Student: How does a binder grip a helical surface where acidic and amide side chains lie right beside greasy ones? The target is a core-binding (CB) domain-containing protein from Clostridium, possibly just one domain of it, and the binder is a nanobody.

Target sequence: MLEKFENYLLYKEHKSSSTIKTYSRYIQKFINWYYISSGKKLLKLNMEIINNYKDYLVFIKKRKQTTLNVELSALTKFNSFFCYKNAPKNYITSKKHKNINYS

Starting nanobody: EVQLVESGGGVVQPGRSLRLSCAASGFTISNASMHWVRQAPGKGLEWIGNIQPDGMKLYNPSLKSLVTISRDDSTNTLYLQMNSLRAEDTAIYYCAKRRAGGVSVYERKYFDYWGKGTLVTVSS

Modelled complex:
């Protein structure tokens, strides 16, 4: 998964090698956290998972604001990668998404 | 419109357990990220833990073995179970709703609604 994400950042987003290293490091931490916290592999990415990780970074890891901003930027790109690889058939409408979280 | 009302506080002896409630109105609690926070006398806010709409929970590592967060969707109520209470657990306990919509991390308020708090005093 991480190699495919790095290729997405390089070829679709045209990111520098230093940005790719930084984002990949943060996404690896996110994936590890999800596995440790849930006991499951990350198969879906939704706002609830991202929000719980944000709470973790804020309240448990106590990240500085500047680091938190970079970690959230990496997560935004990771979400874009999920949308890119998962084909548009998951969209309900062409212009405005319904929230597709099934909770 | 949105209201959070904590209850269940009071004076308890050390070593006892206590369950706090937070009755929510004006929104559906299972659609929100709900948190417990406390403030001991003369101290800052201390985050206890959360429950997300999907049921995923996080706890402050220093409290993880002592607390359990749950909710009852049929009564729209958040709960905090506290065990083995000590004098240092004396505090005002608040429930809070995190701001929806992924607002910027630069915002000063992480929570958009707070309850009035319920006082827990642990004393012999």

Tutor: It has to give polar groups partners in place of water while covering the hydrophobic ones. Here the starting nanobody surrounds target Asp55 with hydrogen bonds and lays aromatic rings against target Phe59. Numbering runs sequentially along each chain, not by an antibody scheme. Every structure is predicted, and every verdict on binding is computed from those models rather than measured.

Student: What happens on changing the binder's aspartate 54 to glycine, in CDR2?

Tutor: The design ranks higher than the start. Binder Asp54 rests against target Glu48, acid against acid. With glycine the pose shifts, the backbones of binder Gly54, Gly55 and Met56 hydrogen bond to that glutamate, and binder Gln52 settles against it too. Removing the side chain probably relieves repulsion and lets the loop approach. The swap is carried forward.

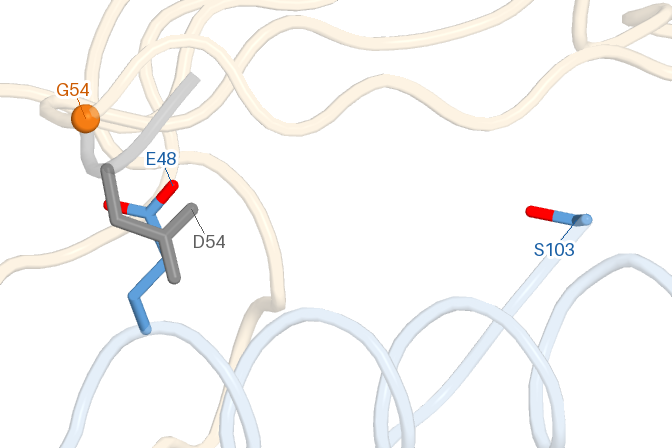
Aspartate 54 to glycine, with the old side chain in gray, the new residue in orange, and target Glu48 and Ser103 in blue. Here and below, any dashes link polar atoms that lie close in one sampled model; the text counts only contacts that most of the models share.

Student: With that in place, what about glutamate 107 to isoleucine, in CDR3?

Tutor: That swap is predicted to stabilize the complex. The glutamate has no steady partner, whereas isoleucine lies against target Phe59, and a branched hydrocarbon plausibly suits that ring better than a charge does. Binder His35 also gains contact and a hydrogen bond with target Asp55, and binder Leu58 reaches target Asn52. The best design so far now carries Gly54 and Ile107.

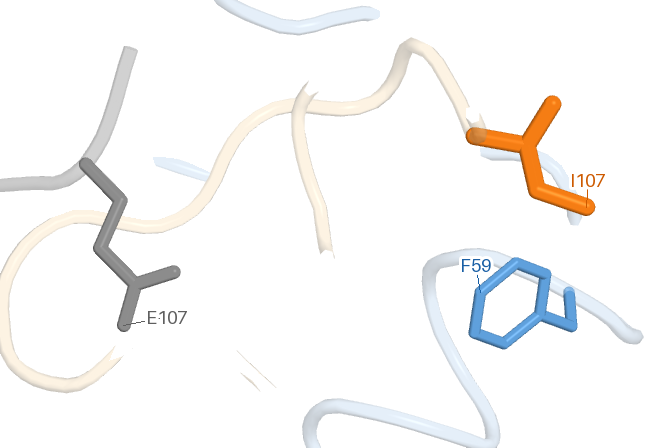
Glutamate 107 to isoleucine beside target Phe59, with the old binder laid onto the new pose.

Student: How does histidine 35 to tyrosine fare, in CDR1?

Tutor: It scores below the best design so far. Tyrosine still hydrogen bonds to target Asp55 and now touches target Phe59, but binder Phe111 loses that ring and binder Leu58 leaves target Asn52. The larger side chain may crowd its neighbours, and histidine stays.

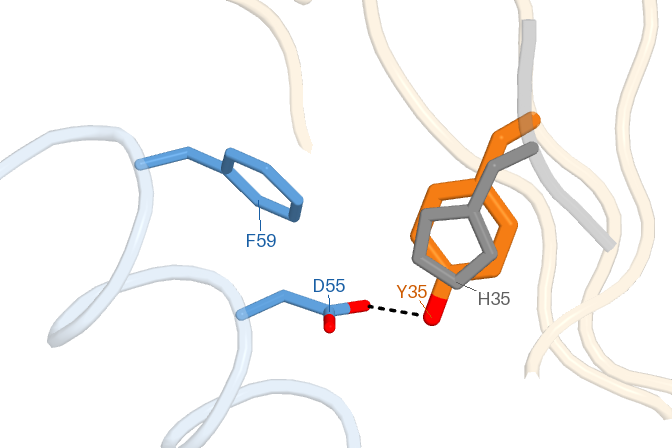
Histidine 35 to tyrosine, with target Asp55 and Phe59.

Student: And valine 105 to isoleucine, in CDR3?

Tutor: The ranking hardly moves. Both residues touch target Gln65 and hydrogen bond to it through the backbone, while isoleucine trades target Leu68 for Lys64. Binder His35 loses target Asp55, and binder Gln52 loses target Asn51, at no evident net cost. Valine is kept.

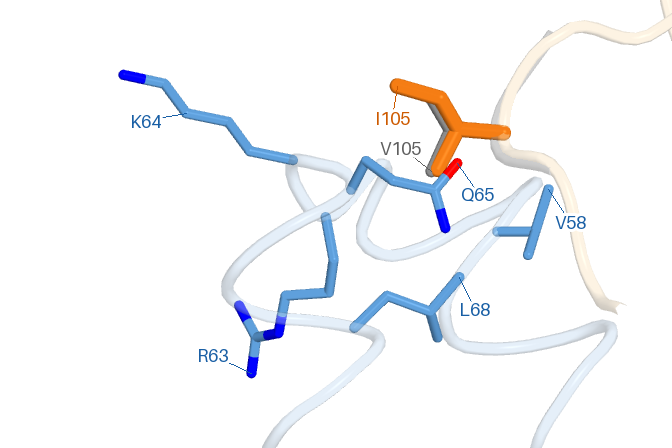
Valine 105 to isoleucine, near target Lys64, Gln65 and Leu68.

Student: Next door in that loop, what does serine 104 to arginine do?

Tutor: It scores about level. Serine only grazes target Val58 and Gln65, and arginine only grazes the latter. The added charge appears to find no partner, and the swap is not adopted.

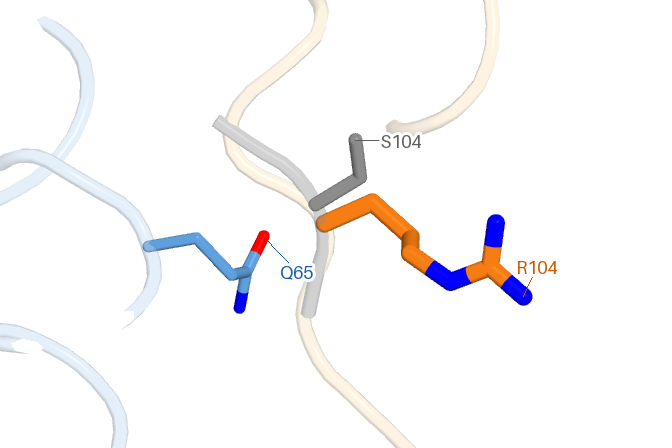
Serine 104 to arginine, with target Gln65.

Student: What comes of glutamine 52 to arginine, in the binder's CDR2?

Tutor: The result is a poorer predicted binder. Glutamine hydrogen bonds to target Asn52 and Asp55. Arginine lies along the same surface and forms salt bridges with target Glu48 and Asp55, but drops the bond to the asparagine. Binder His35 also loses target Asp55, and binder Leu58 loses target Asn52. New salt bridges apparently do not repay a disturbed polar network.

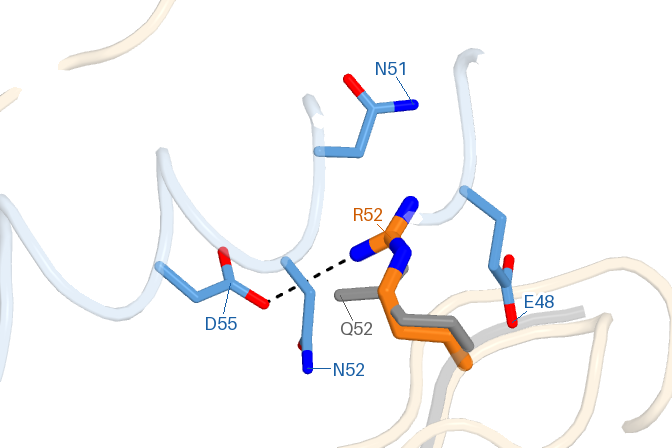
Glutamine 52 to arginine, among target Glu48, Asn51, Asn52 and Asp55.

Student: What about arginine 98 to serine, in CDR3?

Tutor: Predicted binding is essentially unchanged. Arginine hydrogen bonds to target Asn51 and forms a salt bridge with target Asp55. Serine makes no lasting contact, and binder His35 loses the aspartate as well. The contacts do not explain why this costs so little. Arginine remains.

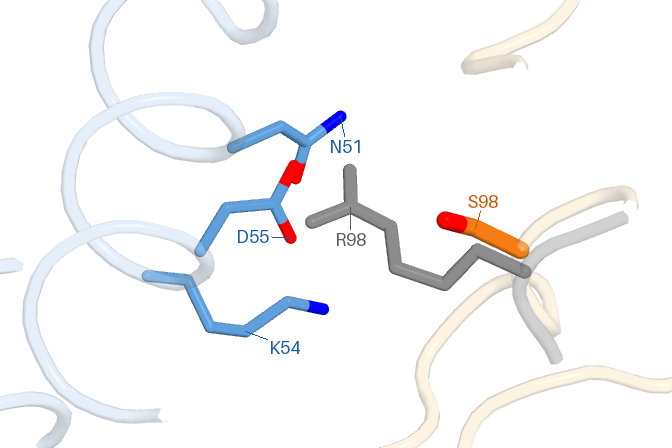
Arginine 98 to serine, with target Asn51, Lys54 and Asp55.

Student: How does the round with asparagine 50 to histidine go, in CDR2?

Tutor: That design ranks lower. Histidine keeps the asparagine's hydrogen bonds to target Asn52 and Asp55 and presses against both, but binder His35 loses target Asp55 and binder Gln52 loses target Asn51. The ring may be too bulky for this cluster.

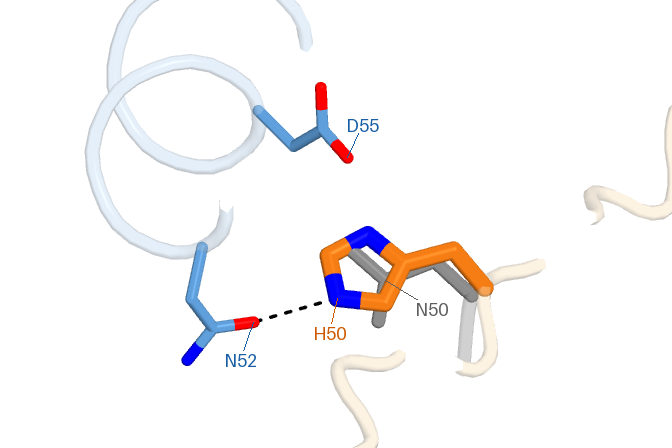
Asparagine 50 to histidine, with target Asn52 and Asp55.

Student: Further along CDR2, what about methionine 56 to arginine?

Tutor: This is predicted to destabilize the complex. Methionine lies across target Glu48, Ile49 and Asn52, its backbone bonded to the glutamate. Arginine keeps only the asparagine contact. Binder Gly55 and His35 lose their hydrogen bonds to the target, and binder Gln52 leaves target Asn51. A flexible, nonpolar side chain probably helps seat this loop.

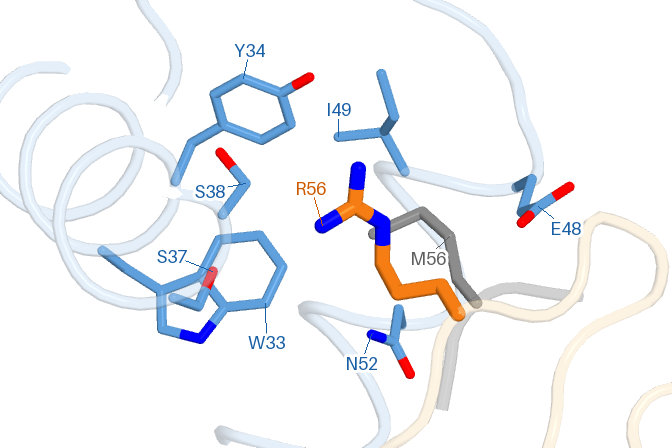
Methionine 56 to arginine, with target residues including Glu48, Ile49 and Asn52.

Student: Back in CDR1, what does histidine 35 to lysine give?

Tutor: It scores far below the best design so far. Histidine touches and hydrogen bonds to target Asp55, and lysine might seem a natural partner for that acid. However, the prediction settles on no reliable arrangement of the complex, so there are no new contacts to explain the drop.

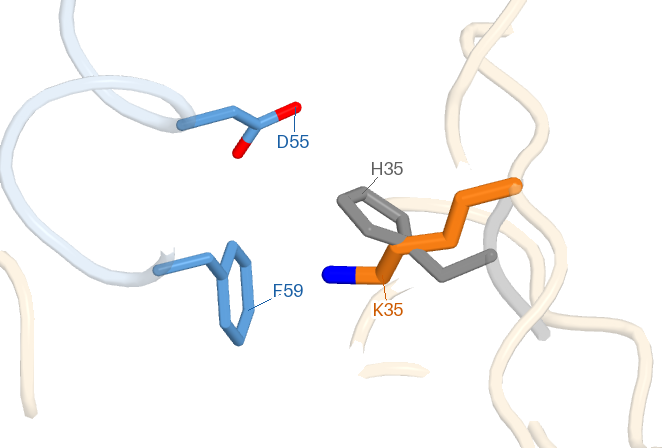
Histidine 35 to lysine, with target Asp55 and Phe59.

Student: And proline 53 to methionine, in CDR2?

Tutor: The two designs rank about equally. Proline just brushes target Glu48, while methionine reaches target Met47. Meanwhile binder His35 loses target Asp55 and binder Leu58 loses target Asn52. Gain and loss may cancel, and proline stays.

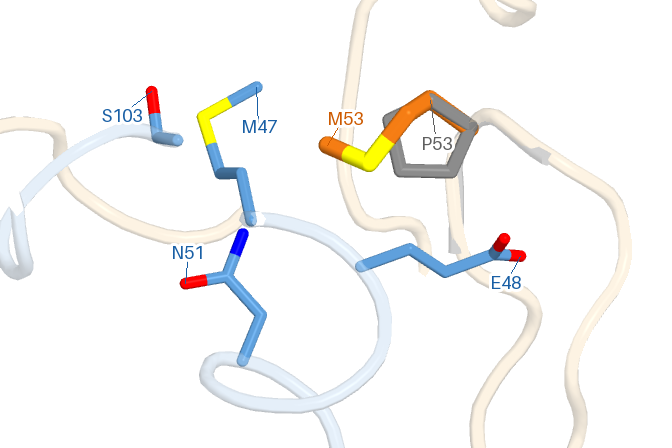
Proline 53 to methionine, near target Met47, Glu48 and Asn51.

Student: What happens with glycine 54 to asparagine, in the same loop?

Tutor: It ranks lower. Asparagine touches target Glu48, but the backbone bonds from binder positions 54, 55 and 56 to that glutamate disappear, as does the contact of binder Gln52 with target Asn51. Since asparagine is neutral, charge repulsion is unlikely to be the whole story here. Glycine's small size or backbone freedom would explain its advantage over both aspartate and asparagine.

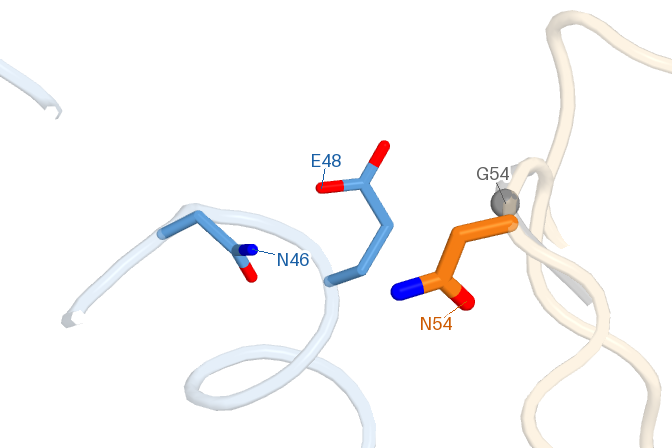
Glycine 54 to asparagine, with target Asn46 and Glu48.

Student: How about phenylalanine 111 to valine, in CDR3?

Tutor: Valine makes a poorer predicted binder. Phenylalanine meets target Phe59, whereas valine has no steady contact and is probably too short to reach. The backbone of binder Lys57 gains a hydrogen bond to target Asn52, but binder Leu58 leaves that residue and binder His35 loses its bond to target Asp55.

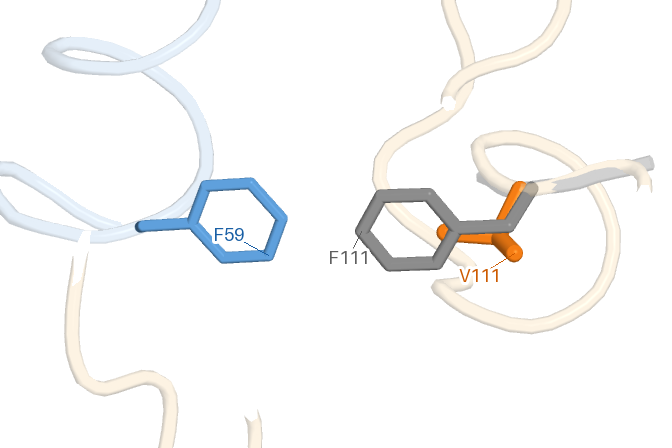
Phenylalanine 111 to valine, with target Phe59.

Student: And valine 103 to alanine, also in CDR3?

Tutor: The ranking holds roughly steady. Alanine gives up valine's contacts with target Lys54, Leu68 and Leu72, and binder His35 loses its hydrogen bond, but the backbone bond to target Gln65 survives. That suggests the side chain here contributes little. With nothing gained, valine stays.

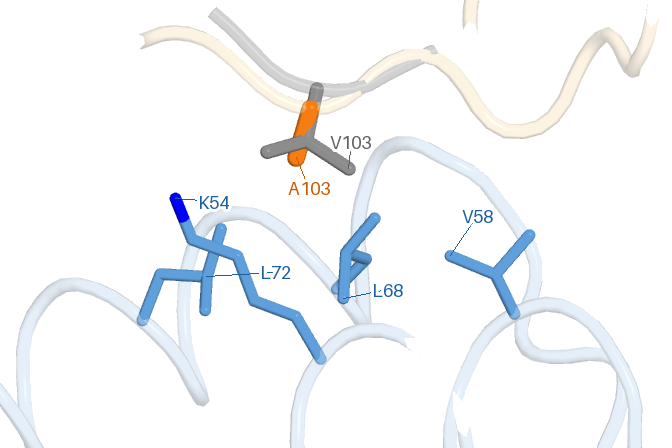
Valine 103 to alanine, with target Lys54, Val58, Leu68 and Leu72.

Student: What does histidine 35 to asparagine do, in CDR1?

Tutor: It ranks far lower. Asparagine scarcely reaches target Asp55, which histidine bonds to. Binder Gln52 also loses target Asn51, and binder Gly55 its bond to target Glu48. Taken with tyrosine and lysine, this suggests that histidine's particular size and shape matter. Its hydrogen bond is unlikely to be the sole reason, since that also vanishes in rounds that score level.

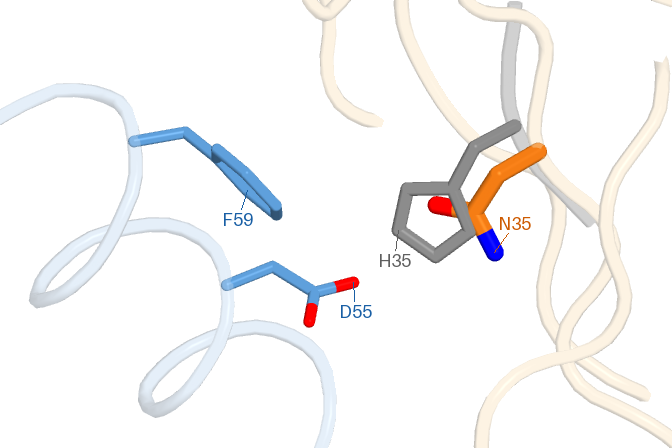
Histidine 35 to asparagine, with target Asp55 and Phe59.

Student: How does methionine 56 to histidine turn out, in CDR2?

Tutor: This variant scores below the best design so far. Like arginine, histidine touches target Asn52 but gives up methionine's contacts with target Glu48 and Ile49. The backbone bonds from binder positions 55 and 56 to the glutamate go too, and binder His35 loses target Asp55. Both replacements are more polar than methionine, which may make them less suited to the surface around target Ile49.

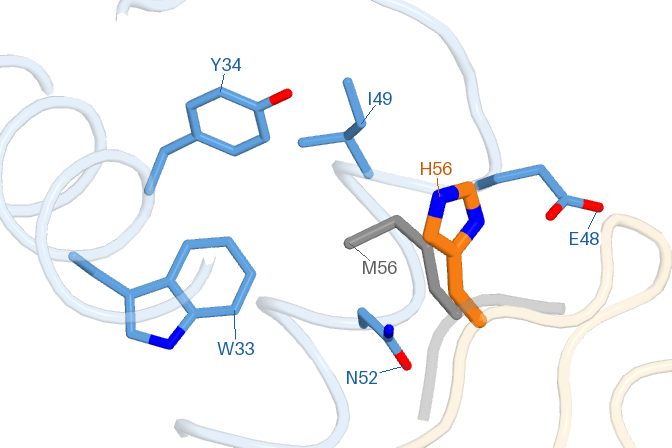
Methionine 56 to histidine, with target Trp33, Tyr34, Glu48, Ile49 and Asn52.

Student: What about leucine 58 to proline, in CDR2?

Tutor: The swap is predicted to destabilize the complex severely. Leucine spans target Asn52, Asp55 and Tyr56, while proline touches only the first. Binder His35 loses target Asp55 and binder Asn50 loses its bond to target Asn52, although binder Trp47 and Asn60 pick up target Asp55 and Ile60, respectively. Proline covers less surface and, lacking a backbone NH, may also distort the strand supporting these residues.

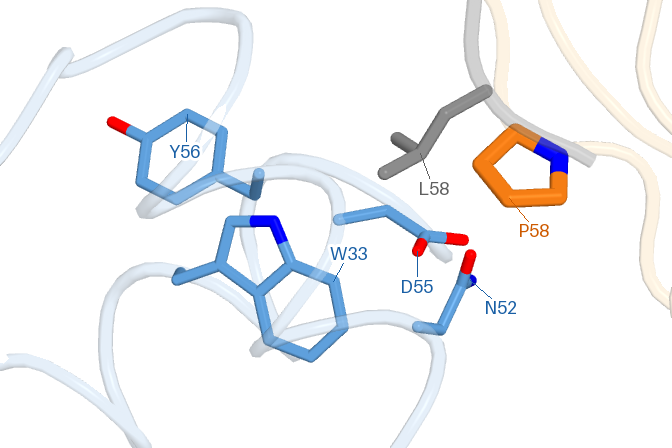
Leucine 58 to proline, with target Trp33, Asn52, Asp55 and Tyr56.

Student: Which design comes out best overall?

Tutor: It is the one carrying just two swaps, aspartate 54 to glycine and glutamate 107 to isoleucine. It ranks far higher than the start, and its interface is predicted with moderate confidence.

Final nanobody: EVQLVESGGGVVQPGRSLRLSCAASGFTISNASMHWVRQAPGKGLEWIGNIQPGGMKLYNPSLKSLVTISRDDSTNTLYLQMNSLRAEDTAIYYCAKRRAGGVSVYIRKYFDYWGKGTLVTVSS

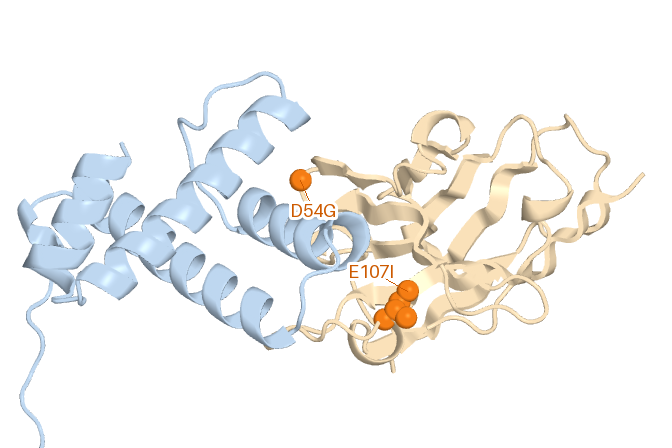
The whole final complex, with the target in pale blue, the binder in pale orange, and the changes from the start as orange spheres.

Student: So what does this target want from a binder?

Tutor: The predictions favor a closely fitted polar cluster around target Asn52 and Asp55, supplied by binder His35, Asn50 and Gln52, with binder Leu58 lying alongside. Near target Glu48, they favor glycine at binder position 54, which seems to let the backbone do the hydrogen bonding, and nonpolar methionine at 56, reaching target Ile49. Target Phe59 is best met by sizeable hydrophobic side chains, here binder Ile107 and Phe111. Binder Trp47 and Tyr110 touch it too, though no round tests them. Binder positions 53, 98, 103, 104 and 105 each tolerate the one swap tried, without gain.

The predictions argue against replacing binder His35, or putting proline at 58, aspartate or asparagine at 54, a polar residue at 56, a bulkier one at 50 or a short one at 111. Nor do they reward simply aiming positive charge at the target's acids, as lysine at binder position 35 and arginine at 52 and 56 all rank lower. At this site, fit appears to count for more than opposite charge.